Engineer: The target is a winged helix-turn-helix transcriptional regulator from Alphaproteobacteria. The site is mostly helical, with nonpolar side chains lying among polar and charged ones. How does a binder cover the greasy parts while accommodating groups that would otherwise face water?

The target sequence is: MSDSPPPPDDLFSVLTEIGIIHQLSSTAFERVLPDDMRLSHFTLLHHLARLGGGWSPARLASALQVTKGAITNTVKRMEAKGYVCVEPAPDDGRSKQVSLTPAGLARRNEALMMAVPALAPIAENISADEAAAALPFLTKLRTVFDKARD

The starting minibinder, 94 residues long, is: SSEEEEEVEEEMEESIAEQIRKVRRELRYLEREIERVERRKRRARRSSSDGGSSEEDDKELKRLKRLYIVYQAFLDMLEDQRMDIIRRLARRRQ

Computed backbone of the complex, before any changes:
Amino acid sequence: MSDSPPPPDDLFSVLTEIGIIHQLSSTAFERVLPDDMRLSHFTLLHHLARLGGGWSPARLASALQVTKGAITNTVKRMEAKGYVCVEPAPDDGRSKQVSLTPAGLARRNEALMMAVPALAPIAENISADEAAAALPFLTKLRTVFDKARD
Amino acid sequence: SSEEEEEVEEEMEESIAEQIRKVRRELRYLEREIERVERRKRRARRSSSDGGSSEEDDKELKRLKRLYIVYQAFLDMLEDQRMDIIRRLARRRQ
């Protein structure tokens, strides 16, 4: 039976690669975003597009690993542009929940389309089969980290 | 309300449909450009053109095909998004 935990250098190598890839992809993506959109703005819209609405600012800060002040500013800016809607939560009228508007979904998809030329060289070097094979492992790793945060 | 949620999803579906049309236009443009470069390559082979001209055509063709692959993946994502909305709208109307 193989050892349950991987050797520390293998796990650290994986986390190191993820960190480097995150920095590289964030830098490349920020260069192609619309002039009036920062990476933090896109990250919020993308999160809501993927996972749906109904997120409090506190939950968003936790999910996106930013301060509550930073997420509050991002939500305020996106609400002012009409990309998100902030409403009282159904269970507790004092708390708020954030959802994506049709304009916000459209803007997020426009930003992705502007990123296409930057993705093209990468897509040629990484097959769909390789990406599909890697995704279950990355998802498991994310889930483990999410549970460890409690 | 249920009516407000339905109106929001209808507007989202319309927006995605327009984006799908834009991406399909880009794919058609890329198909024409790929064909144009491929015809140029065939003509260069019949004439005793130098290798530098052929190498530039190979690089351009590679670039165009890379773009096509990514635009096609983006189209697939948009079509999945649109179908999810359509399914939700159909369930609400039952």

Analyst: It lays two helices against the site. Every structure and binding effect here is computed, and none is measured.

Engineer: Q19, in the binder's first helix, rests against target N109 and hydrogen-bonds to it and to the backbone of A106. Gain, loss or no change from Q19I?

Analyst: A predicted gain, so this mutant becomes the working design. I19 still sits against N109, though both hydrogen bonds go and binder F74 loses touch with N109. Those bonds may barely have repaid the cost of taking glutamine out of water, whereas isoleucine is easy to bury.

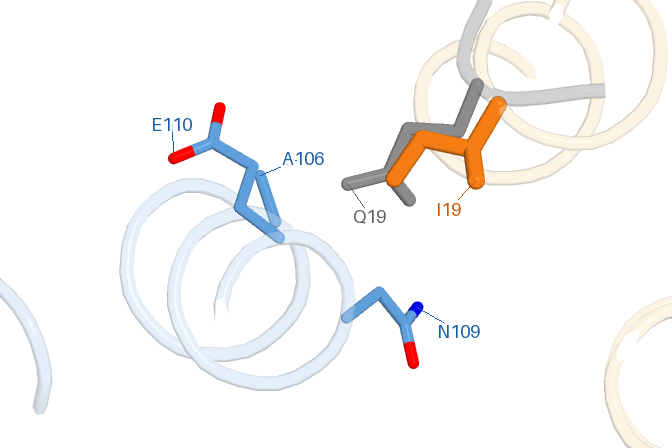
Binder swap Q19I near target A106, N109 and E110, with the old side chain gray, the new one orange and target residues blue. Only one of the repeated predictions is pictured each time, with dashes for its possible hydrogen bonds; a bond that most other predictions lack is treated as absent in the text.

Engineer: L78, in the binder's second helix, also lies against target N109. Does L78F make this a weaker binder?

Analyst: Yes, weaker in the prediction, so L78 stays. F78 touches target N109 and M113. Binder I19 picks up M113 and F74 picks up L119, while M77 loses target R108. The ring may crowd its neighbours into a poorer fit despite the added contacts.

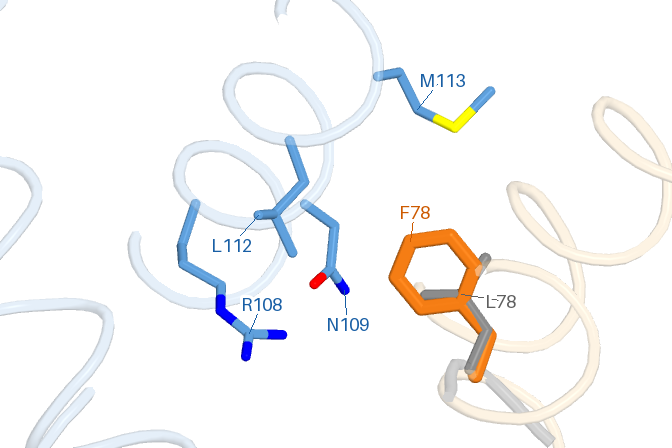
L78F beside target R108, N109, L112 and M113.

Engineer: I16, in the binder's first helix, leans on target L105. Is I16V an upgrade?

Analyst: Yes, a predicted upgrade, and it joins I19 in the working design. V16 keeps the L105 contact with one carbon fewer, and binder M77 loses target R108. Perhaps the smaller side chain fits more comfortably, but the contacts don't explain the gain.

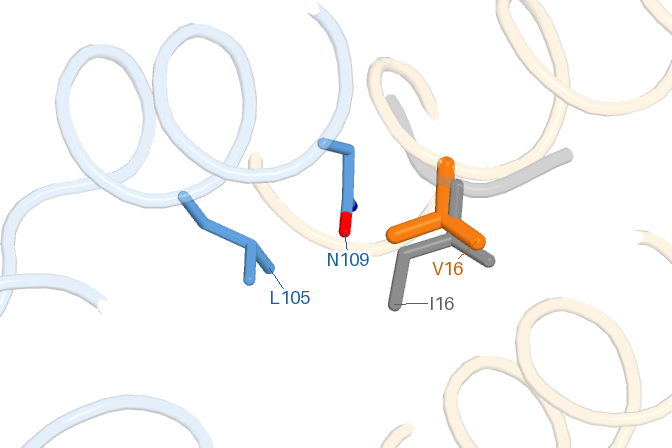
I16V with target L105 and N109.

Engineer: R66, in the binder's second helix, lies across target A120, A123 and E124 and hydrogen-bonds to the A123 backbone. Would you expect R66A to loosen the hold?

Analyst: No, the modelled hold tightens, and the swap is carried forward. A66 touches all three residues without the hydrogen bond. Alanine favors a helix and has no long, flexible side chain to immobilize, which probably suits a close approach to the two target alanines.

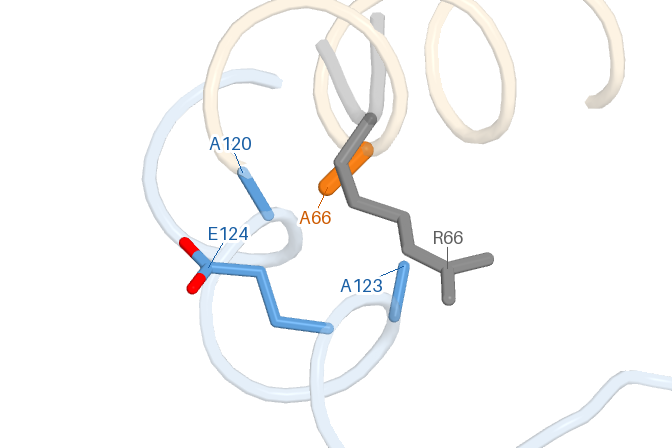
R66A opposite target A120, A123 and E124.

Engineer: M12, in the binder's first helix, reaches target T101, P102 and L105. M12L: good idea or bad idea for binding?

Analyst: Bad idea; predicted binding drops, so M12 remains. Leucine keeps P102 and L105 but loses the loop residue T101. Methionine's longer, unbranched side chain seems better able to span all three.

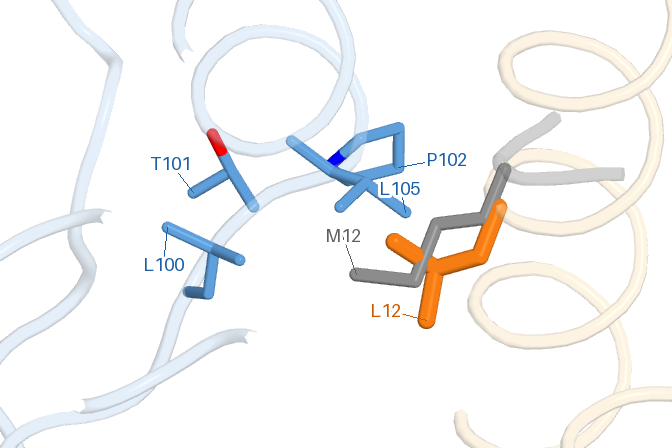
M12L near target L100, T101, P102 and L105.

Engineer: L61, in the binder's second helix, has no lasting contact with the target. Does L61Y help or hurt?

Analyst: Neither, by the prediction, and L61 stays. Tyrosine finds no stable partner either, so its ring presumably adds nothing to the interface.

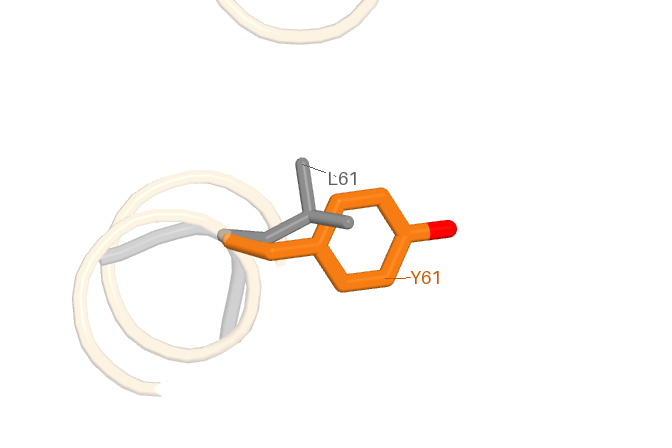
L61Y, with no target residue near enough to draw.

Engineer: Back to binder L78, against target N109. Gain, loss or no change from L78N?

Analyst: A large predicted loss, so leucine stays. The mutant has no reliable bound arrangement from which to read contacts. Asparagine is similar in size but polar, and less at home in a helix. Taken with L78F, this suggests the position needs a nonpolar side chain of moderate size.

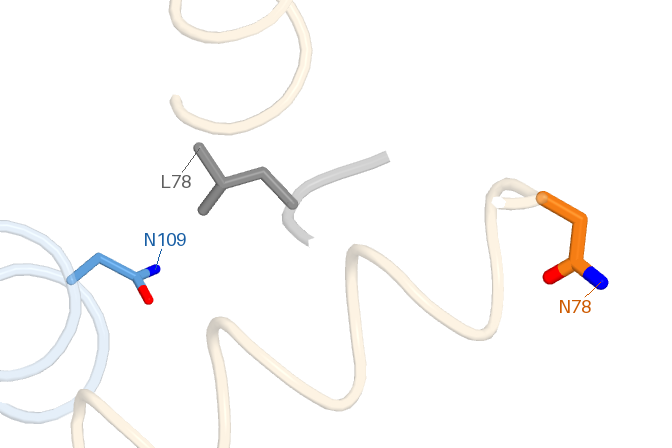
L78N laid onto the working design's pose, beside target N109.

Engineer: R88, late in the binder's second helix, doesn't consistently touch the target. Does R88E make this a weaker binder?

Analyst: No, computed binding is about the same, and R88 is kept. Glutamate makes no regular contact either, so the reversed charge is probably too remote to matter.

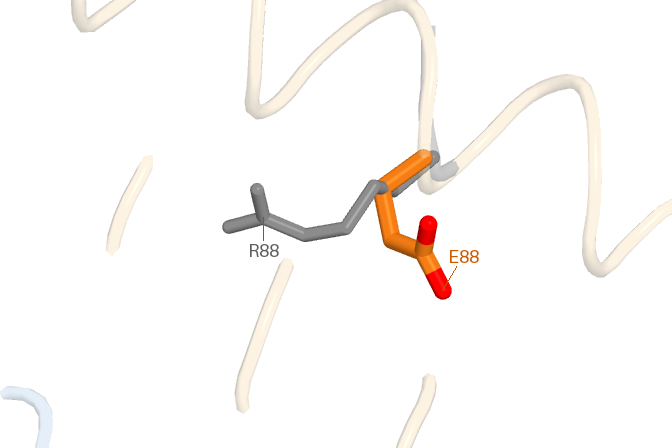
R88E, with no target residue within drawing range.

Engineer: K62, in the binder's second helix, rests on target E124. Is K62R an upgrade?

Analyst: No, more of a predicted sidegrade, so we keep lysine. Arginine only grazes E124. The positive charge is preserved, and close packing here appears to count for little.

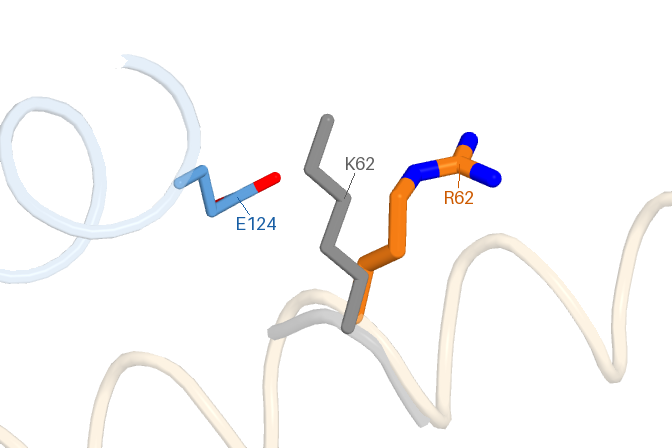
K62R next to target E124.

Engineer: K22, in the binder's first helix, lies against target M113. Would you expect K22N to loosen the hold?

Analyst: No, the modelled hold is essentially unchanged, and K22 stays. The shorter asparagine hardly reaches M113. Binder V23 and F74 also cover that methionine in the working design, which may make lysine's share dispensable.

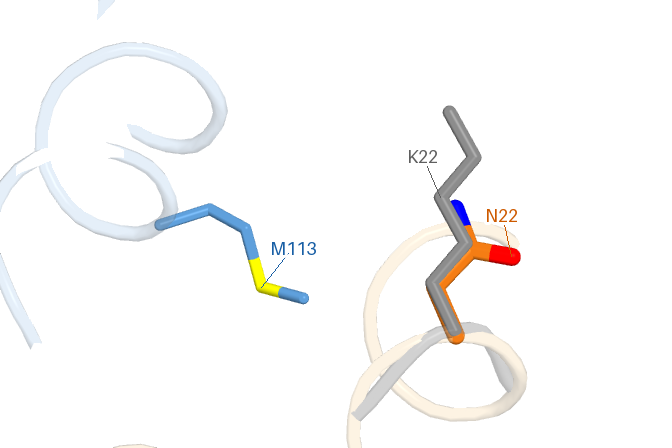
K22N next to target M113.

Engineer: Q81, in the binder's second helix, hydrogen-bonds to target N109. Q81H: good idea or bad idea?

Analyst: Bad idea; predicted binding falls sharply, and Q81 is retained. No trustworthy placement on the target emerges, so the reason is an inference. Histidine can hydrogen-bond, but its rigid ring may not match the reach and angle of glutamine's amide, or may simply not fit.

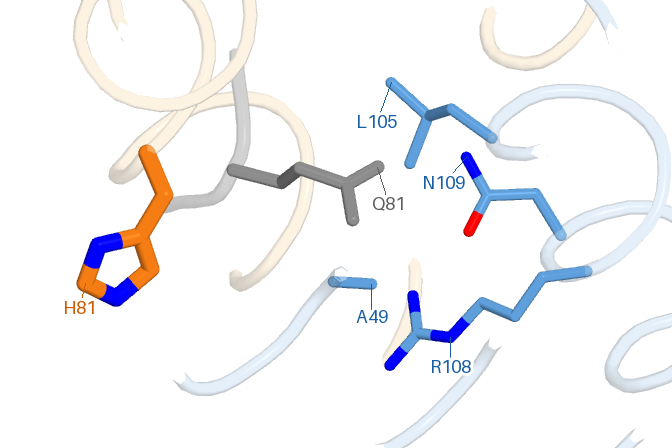
Q81H among target A49, L105, R108 and N109.

Engineer: E11, in the binder's first helix, touches target P102. Does E11R help or hurt?

Analyst: Neither, in the prediction, so E11 stays. Arginine touches P102 too. Proline has no charge, and the carbon stem of either side chain can probably make this contact.

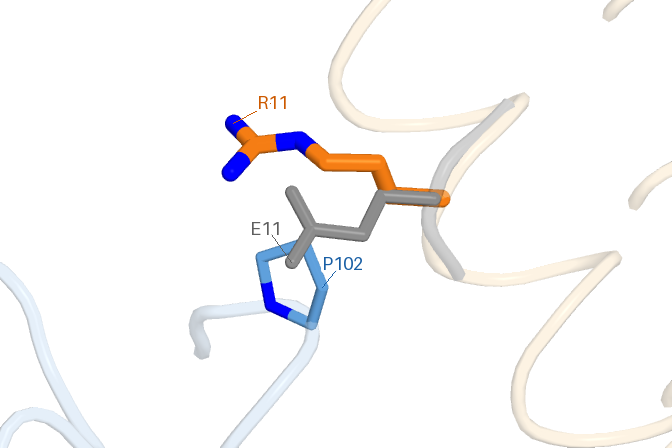
E11R beside target P102.

Engineer: Take the same binder glutamate on target P102. Gain, loss or no change from E11I?

Analyst: No appreciable change is predicted, and we keep E11. Isoleucine maintains the P102 contact, while binder K22 loses target M113. Negative, positive and nonpolar side chains all fare alike, suggesting a tolerant position at the rim.

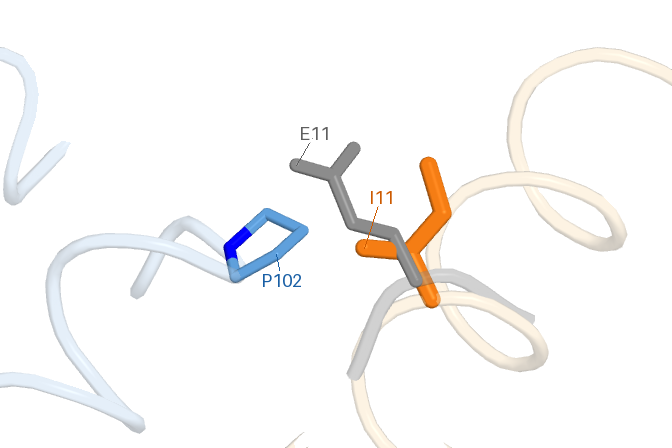
E11I beside target P102.

Engineer: V8, a helical turn earlier in the binder, also meets target P102. Does V8T make this a weaker binder?

Analyst: No, expected binding holds steady, and V8 remains. Threonine has nearly valine's shape and keeps the contact, with its hydroxyl perhaps still open to water.

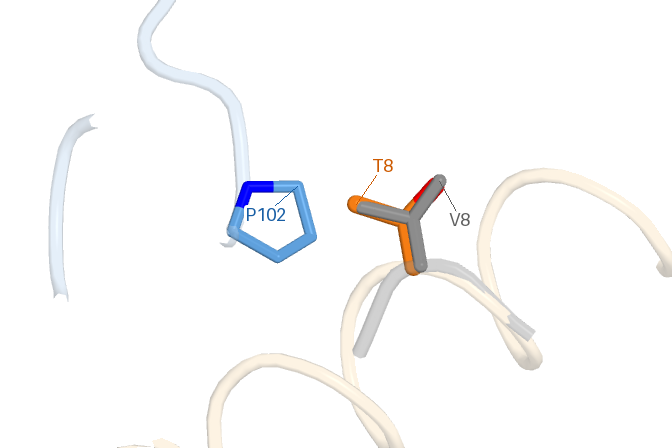
V8T against target P102.

Engineer: R63, in the binder's second helix, just brushes target E124. Is R63A an upgrade?

Analyst: No, a predicted sidegrade, so R63 stays. Alanine's contact with E124 is similarly marginal. Being near an opposite charge apparently earns the arginine little.

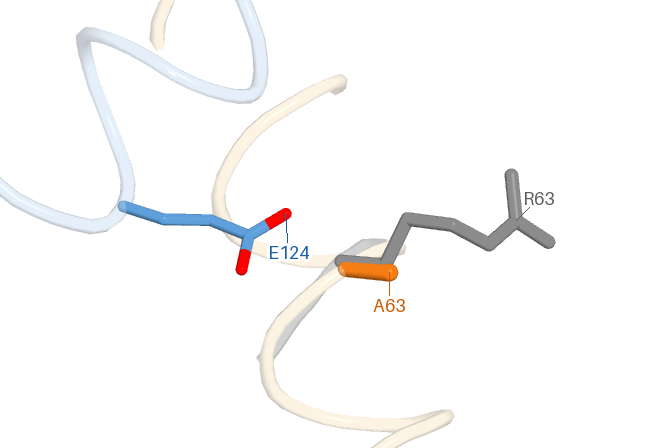
R63A near target E124.

Engineer: M77, in the binder's second helix, sits on target L112. Would you expect M77W to loosen the hold?

Analyst: No, the computed hold is about the same, so M77 is kept. Tryptophan touches target R108 as well as L112, but binder A66 loses target A123, and Q81 loses its hydrogen bond to target N109. The gains and losses may cancel. That also cautions against blaming the Q81H result on the hydrogen bond alone.

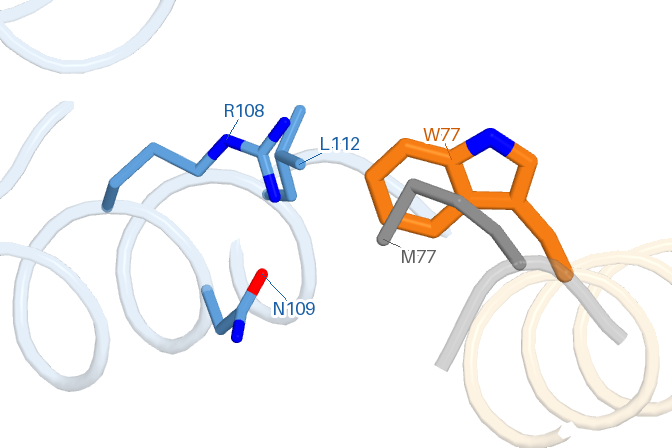
M77W near target R108, N109 and L112.

Engineer: Which design comes out best overall?

Analyst: The one carrying Q19I, I16V and R66A. It is predicted to bind far better than the start, with a confidently modelled interface.

Its sequence is: SSEEEEEVEEEMEESVAEIIRKVRRELRYLEREIERVERRKRRARRSSSDGGSSEEDDKELKRLKALYIVYQAFLDMLEDQRMDIIRRLARRRQ

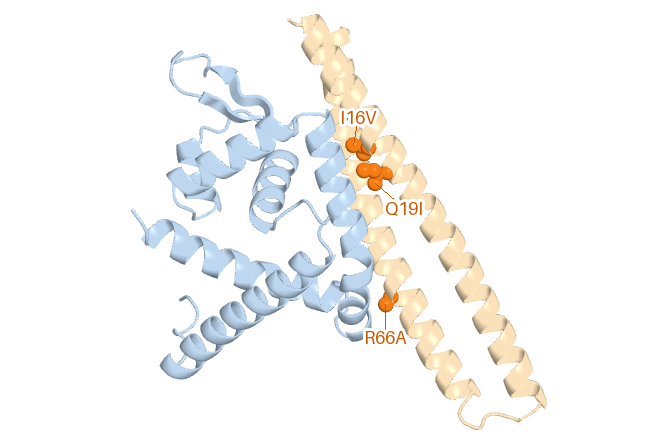
The whole final complex, with the target pale blue, the binder pale orange and side chains that differ from the start as orange spheres.

Engineer: So what does this target want from a binder?

Analyst: The predictions favor largely nonpolar packing from both helices. On the binder's first helix, that means a long, flexible M12 across target T101, P102 and L105, a compact V16 on L105, and a nonpolar I19 against N109. On the second, they favor a small A66 facing target A120 and A123, with medium-sized, nonpolar L78 and the amide of Q81 at N109.

Binder V23, L67, V70, Y71 and F74 cover the target's nonpolar stretch from L112 to A120, though no swap tests them. Binder positions 8, 11, 22, 61, 62, 63, 77 and 88 tolerate the swaps tried, without benefit. The predictions argue against leucine at binder position 12, phenylalanine at 78, and especially asparagine at 78 or histidine at 81. Here they favor side chains that fit over those that merely add bulk or hydrogen bonds.